Engineer: The binder covers an exposed strand edge on a bacterial thioesterase, along with a neighboring helix and loop.

The target sequence is: MAHEYRLTVRGYELDSFGHVNNAVYFNYCEQARWEILRTRDLFDYFLKNRLILVVAEARIRYAREAKVFDELAVHTDMAREAPYLVFDHTIKNRDTGEVVARGTIKTLLVDHDRIPHDIPDFFLG

The starting minibinder, 87 residues long, is: DRARLAAQAEAQIRRGFPDADARAIVREALARLPDGDLAFTVSYLYDPAGRVERVTLRFRLRTRRGGRDRFRRLLSVILDEDGVRYR

The predicted pose of the binder on its target:
Amino acid sequence: MAHEYRLTVRGYELDSFGHVNNAVYFNYCEQARWEILRTRDLFDYFLKNRLILVVAEARIRYAREAKVFDELAVHTDMAREAPYLVFDHTIKNRDTGEVVARGTIKTLLVDHDRIPHDIPDFFLG
Amino acid sequence: DRARLAAQAEAQIRRGFPDADARAIVREALARLPDGDLAFTVSYLYDPAGRVERVTLRFRLRTRRGGRDRFRRLLSVILDEDGVRYR
């Protein structure tokens, strides 16, 4: 399932070299996942069933730097790799078309006892 | 630029293990790496409570040949409860 989250780099996201702090790219990916939850009505499903997504593993590769006011897009694909719901993020500069970073986030759907549940098929489409 | 790469690697270590001497760890790693266009991949492993259990930095050497990027795997730096390992 493909999703696009667009953003403009903010001044406070920069490191001392004038480029986006590498840790901030994880925040861009996280917000992209929140947007998917909102647009797919998954957040209501989580609340109703008392479930949460917890991150089990996060990987990021940095390709190019980004600067303040750069226009970025986070493209996200979701897939099941049992027991994980996996989010593959590609962050691109919208003006140049170049990849800035790629992230892979493996999550588990857990209940209040932290017991993993199967990923429902409707999450994927 | 090795200075920028070092700062990026340090930030990733501090994100996972704030009390670690990230600067010393990265300095040791860079001392073992060749000159050139270096890059790294970072991986975080989390425990069930959501705390970082392990940070792995995988350094690679990027070379451009025939208009394509090529990567040679180099050093991995692994941080967890057992300490720091360079592999």

How do they meet?

Analyst: The binder's first strand pairs with the target's edge from A56 to I60, while its first helix lies over target F17, N22 and F26. All structures and binding outcomes here are computed predictions, not measurements. Each variant is compared with the template, the best design so far.

Engineer: Binder Q8, in that helix, rests against target N22. How does Q8K affect affinity?

Analyst: No discernible effect is predicted. Lysine keeps the N22 contact, apparently serving as well as glutamine.

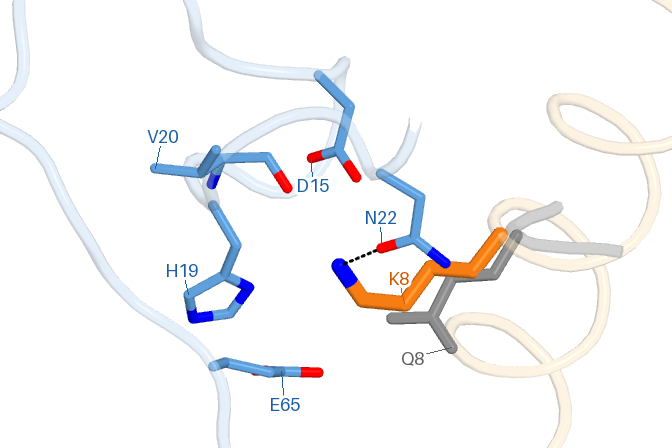
Q8K, with the old side chain gray, the new one orange, and target residues including D15 and N22 blue. Here and below, any dashes link polar atoms that lie close in one sampled model; a bond that most other predictions lack is treated as absent in the text.

Engineer: Binder Y46, on the first strand, touches target V55 and A56 and pairs backbones with A56. Is Y46M stronger or weaker?

Analyst: Weaker, in the prediction. Methionine keeps those contacts, and although binder T41 loses touch with target R59, the cause is unclear.

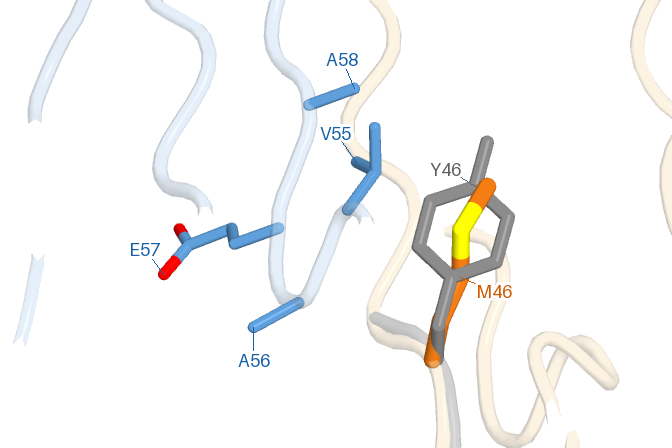
Y46M beside target V55 through A58.

Engineer: On the same strand, V42 contacts target F26, I60 and Y62, with a backbone hydrogen bond to I60. Should V42P improve the binder?

Analyst: No, expect a steep decline, with no reliable placement on the target. Proline lacks an amide hydrogen and probably breaks the strand pairing.

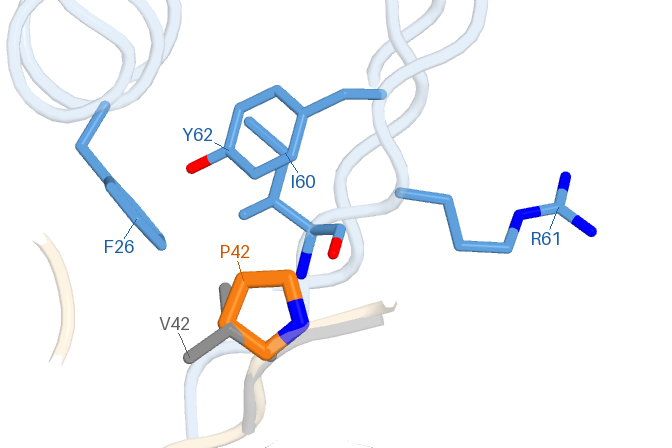
V42P laid onto the earlier pose, with target F26, I60 and Y62.

Engineer: Binder R15, in the helix, leans on target F26. What does R15A do together with Y46G, which removes the ring beside target V55 and A56?

Analyst: Predicted affinity is about unchanged. A15 makes no lasting contact, while G46 keeps the backbone bond. Binder D47 now meets target V55, and binder P48 meets target F26 and A58, possibly compensating.

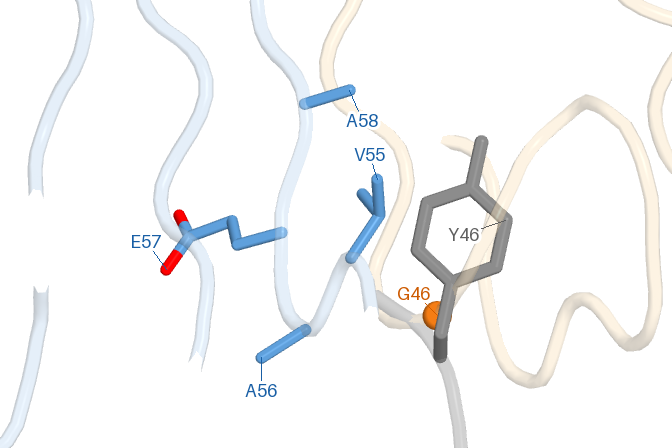
Y46G beside target V55 through A58.

Engineer: Binder Y44, on the first strand, touches target F26 and pairs backbones with A58. Would you call Y44F stronger or weaker?

Analyst: Stronger, as modelled, and it becomes the template. The contacts are the same, so they leave the gain unexplained, though a ring without a hydroxyl may be easier to bury beside F26.

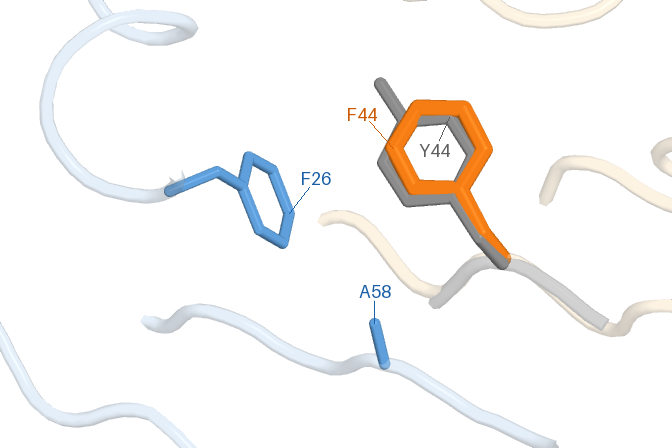
Y44F with target F26 and A58.

Engineer: Binder R60, on the second strand, lies against target R61, another positive charge. Should we expect improvement from R60E?

Analyst: Yes, a large improvement is expected, and it is carried forward. E60 forms a salt bridge with R61, so attraction likely replaces repulsion. Binder F40 also gains a backbone bond to target Y62, extending the strand pairing.

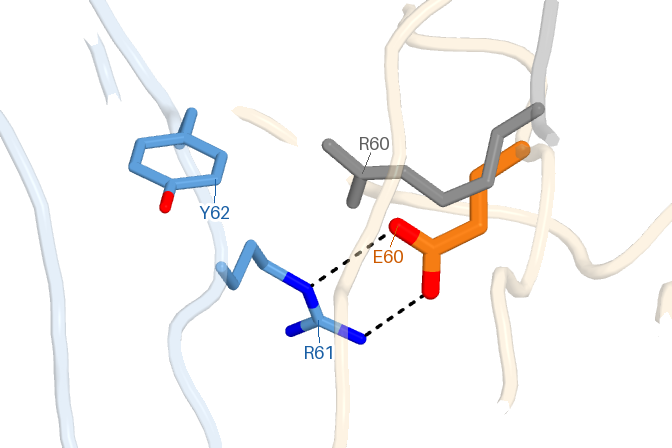
R60E with target R61 and Y62.

Engineer: Binder Q12, in the helix, hydrogen-bonds to target Y62. Evaluate Q12A.

Analyst: Predicted affinity decreases. Alanine only grazes target N22, and binder R4 loses bonds to target D15 and H19. Alanine is probably too short to brace the helix against Y62.

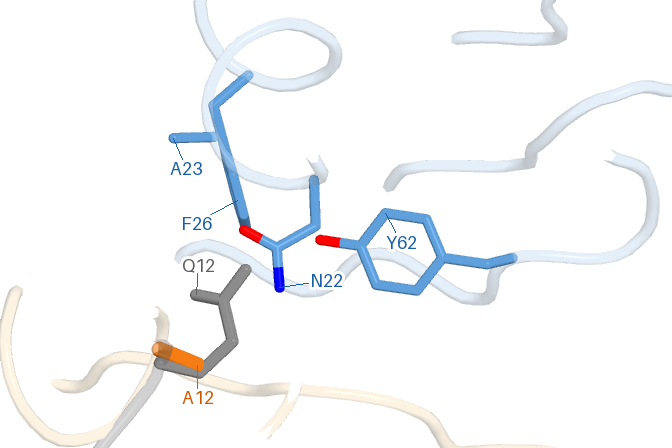
Q12A with target N22, A23, F26 and Y62.

Engineer: Binder P48, in a loop, hydrogen-bonds through its backbone to target R114. Is P48E stronger or weaker?

Analyst: Neither; predicted binding is comparable, so proline stays. Glutamate makes the same backbone bond, which suggests the side chain matters little.

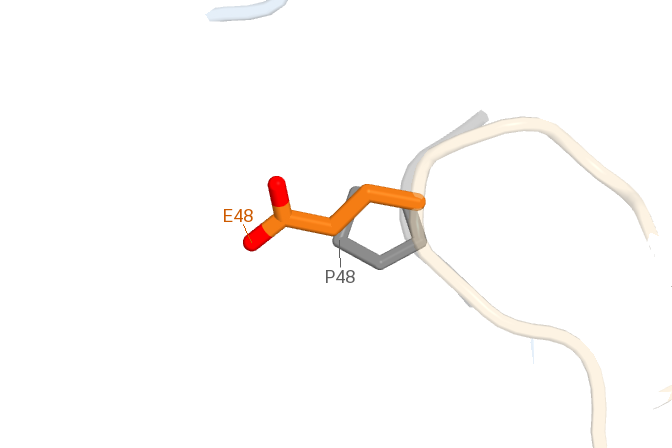
P48E, with no target residue near enough to draw.

Engineer: Would Q12R, replacing the glutamine bonded to target Y62, improve the binder?

Analyst: No, expect a large decline. Arginine touches target A23 but gives up Y62. A long, charged side chain seems ill suited to this partly nonpolar spot.

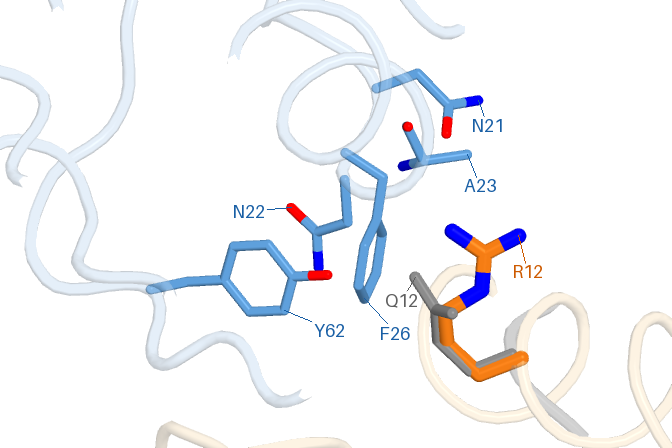
Q12R with target N22, A23, F26 and Y62.

Engineer: Binder F71, on the third strand, lies against target R61 and A63. What is the effect of F71E?

Analyst: Computed affinity falls. Glutamate forms a salt bridge with R61, but the ring's packing goes, as does the backbone bond between binder F40 and target Y62. Another charge pair apparently cannot replace that nonpolar cover.

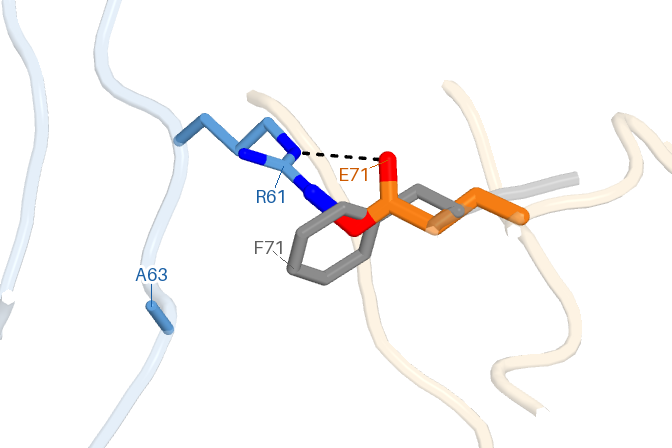
F71E with target R61 and A63.

Engineer: In this template, binder Q8 touches and hydrogen-bonds to target N22. Is Q8D stronger or weaker?

Analyst: Neither, by prediction. Aspartate keeps both interactions, and the nearby negative charge of target D15 appears to be tolerated.

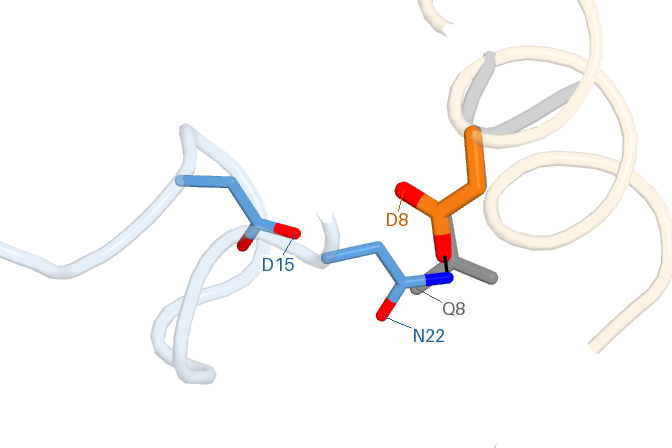
Q8D with target D15 and N22.

Engineer: Binder T41, on the first strand, touches target R59 and hydrogen-bonds to R61. Should T41F help, combined with Q12W at the position bonded to target Y62?

Analyst: No, expect a sharp decline. W12 contacts target N22, A23 and F26, while F41 keeps only packing against R61. Target Y62 loses its backbone bond to binder F40 and its contact with binder V42. Added bulk may pry the interface apart, but neither substitution can be blamed alone.

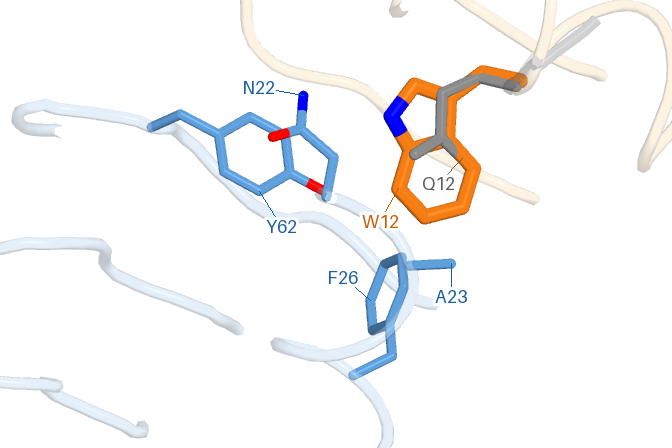
Q12W with target N22, A23, F26 and Y62.

Engineer: Binder E60 has the salt bridge to target R61. Evaluate E60Y.

Analyst: Predicted affinity drops greatly. The binder sits differently, with Y60 against target A82. Losing the charge pair probably removes an anchor for the earlier pose.

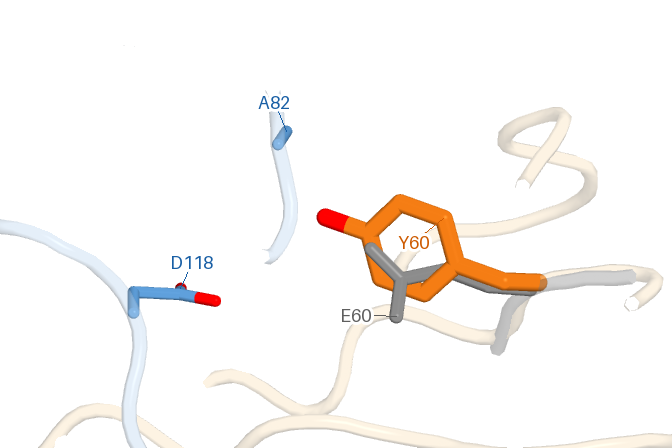
E60Y, with the old binder laid onto the new pose, near target A82 and D118.

Engineer: Binder A7, in the helix, just brushes target F17, and binder R62, on the second strand, hydrogen-bonds to the backbone of target A63. Is A7E with R62Q stronger or weaker?

Analyst: Stronger in the prediction, and both enter the template. E7 rests on F17 and hydrogen-bonds to target S16, despite the like charge of target D15 nearby. Q62 keeps the A63 bond. The added loop contacts or the reduced positive charge could be responsible; no variant separates them.

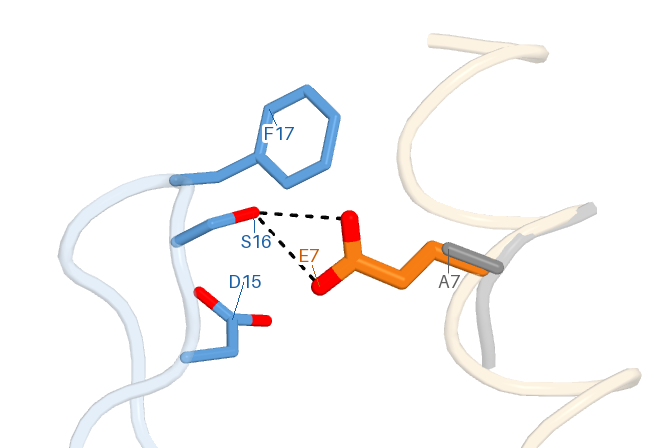
A7E with target D15, S16 and F17.

Engineer: Binder R4, early in the helix, forms salt bridges with target D15 and E65, hydrogen-bonds to H19 and the V20 backbone, and touches F17. Should R4A improve things?

Analyst: No, expect a decline. Only the F17 contact survives, suggesting that arginine's polar network helps secure this end of the helix.

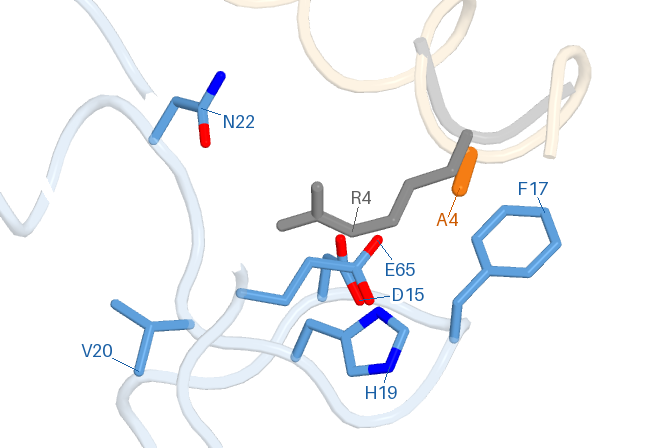
R4A with target D15, F17, H19, V20 and E65.

Engineer: How does F71H affect affinity, changing the ring that covers target R61 and A63?

Analyst: A large decrease is predicted. Histidine hardly reaches R61, and binder R4 and Q8 lose hydrogen bonds. As with glutamate, a polar replacement seems to pack poorly, though the contacts don't settle why this loss is larger.

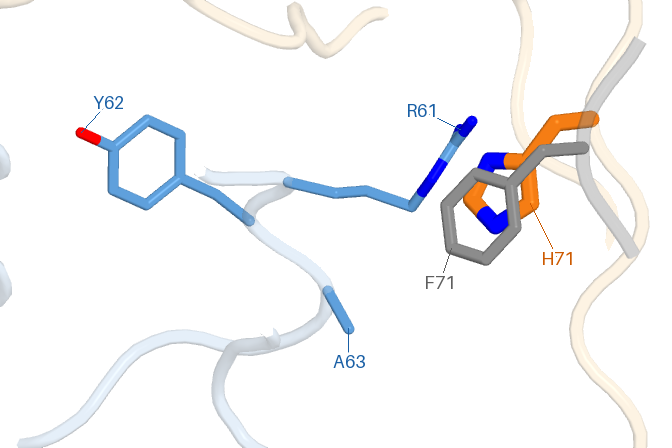
F71H with target R61, Y62 and A63.

Engineer: Would E60T, replacing the salt-bridge partner of target R61, be stronger or weaker?

Analyst: Much weaker, as computed. Threonine finds no stable contact, and binder F40 loses its backbone bond to target Y62. Taken with arginine and tyrosine, this points to a need for a negative charge that reaches R61.

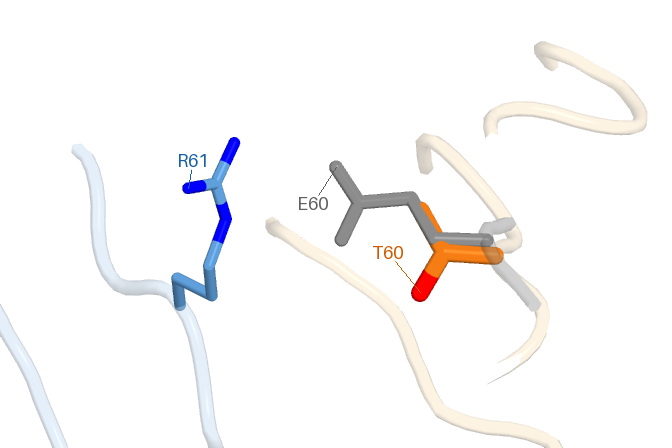
E60T with target R61.

Engineer: Binder Q12 still hydrogen-bonds to target Y62. Should we expect Q12L to help?

Analyst: Yes, improvement is expected, and this becomes the template. Leucine trades the hydrogen bond for packing against target A23 and Y62. The site appears to suit a medium-sized side chain that engages Y62, preferably a nonpolar one.

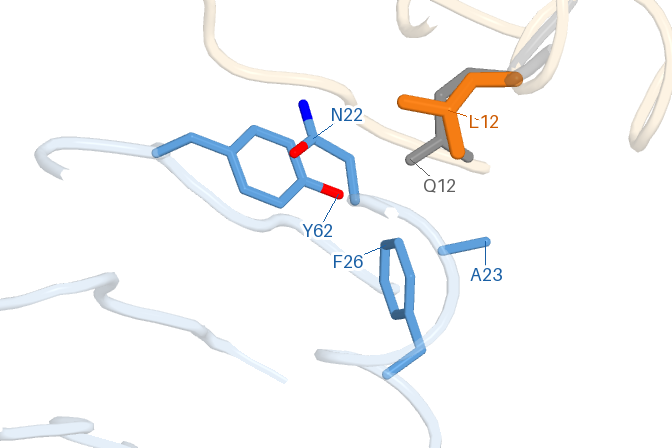
Q12L with target N22, A23, F26 and Y62.

Engineer: Binder Y46 still touches target V55 and A56 and pairs backbones with A56. Evaluate Y46K.

Analyst: No discernible change in affinity is predicted, so tyrosine stays. Lysine keeps only the backbone bond, as glycine does. The ring seems dispensable, which leaves methionine's decline unexplained.

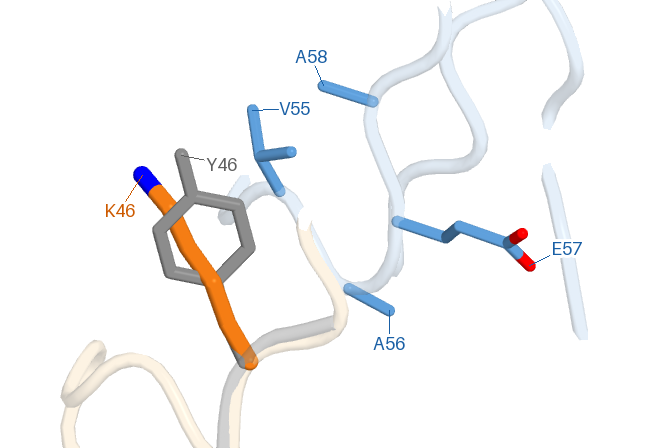
Y46K beside target V55 through A58.

Engineer: Which design is best overall?

Analyst: The one carrying A7E, Q12L, Y44F, R60E and R62Q. It is predicted to bind far better than the start, with a confidently modelled interface.

Its sequence is: DRARLAEQAEALIRRGFPDADARAIVREALARLPDGDLAFTVSFLYDPAGRVERVTLRFELQTRRGGRDRFRRLLSVILDEDGVRYR

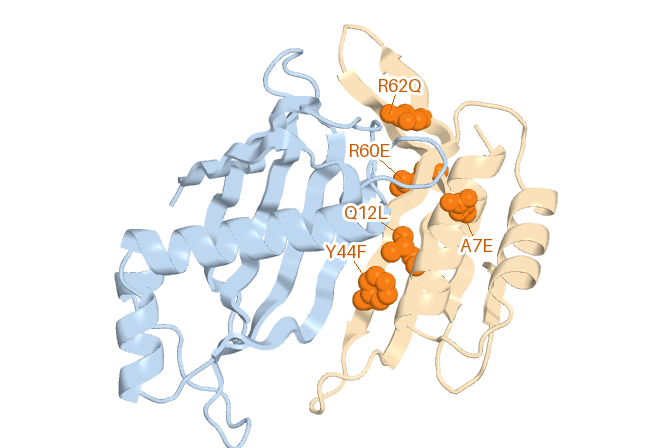
The whole final complex, with the target pale blue, the binder pale orange, and side chains that differ from the start as orange spheres.

Engineer: What does this target want from a binder?

Analyst: The predictions favor a strand that pairs along the target's edge through binder positions 40, 42, 44 and 46, with nonpolar V42 and F44 against target F26. Around target R61, they favor glutamate at binder 60 for charge pairing and phenylalanine at 71 for packing. In the binder's helix, they favor arginine at 4, bridging target D15 and E65, and leucine at 12, against target A23 and Y62. Binder E7 and Q62 are supported only as a pair.

Binder positions 8 and 48 tolerate the substitutions tried, and 46 tolerates lysine but not methionine. The predictions argue against proline at 42, alanine at 4, neutral or positive residues at 60, polar residues at 71, and tiny, positive or possibly very bulky side chains at 12.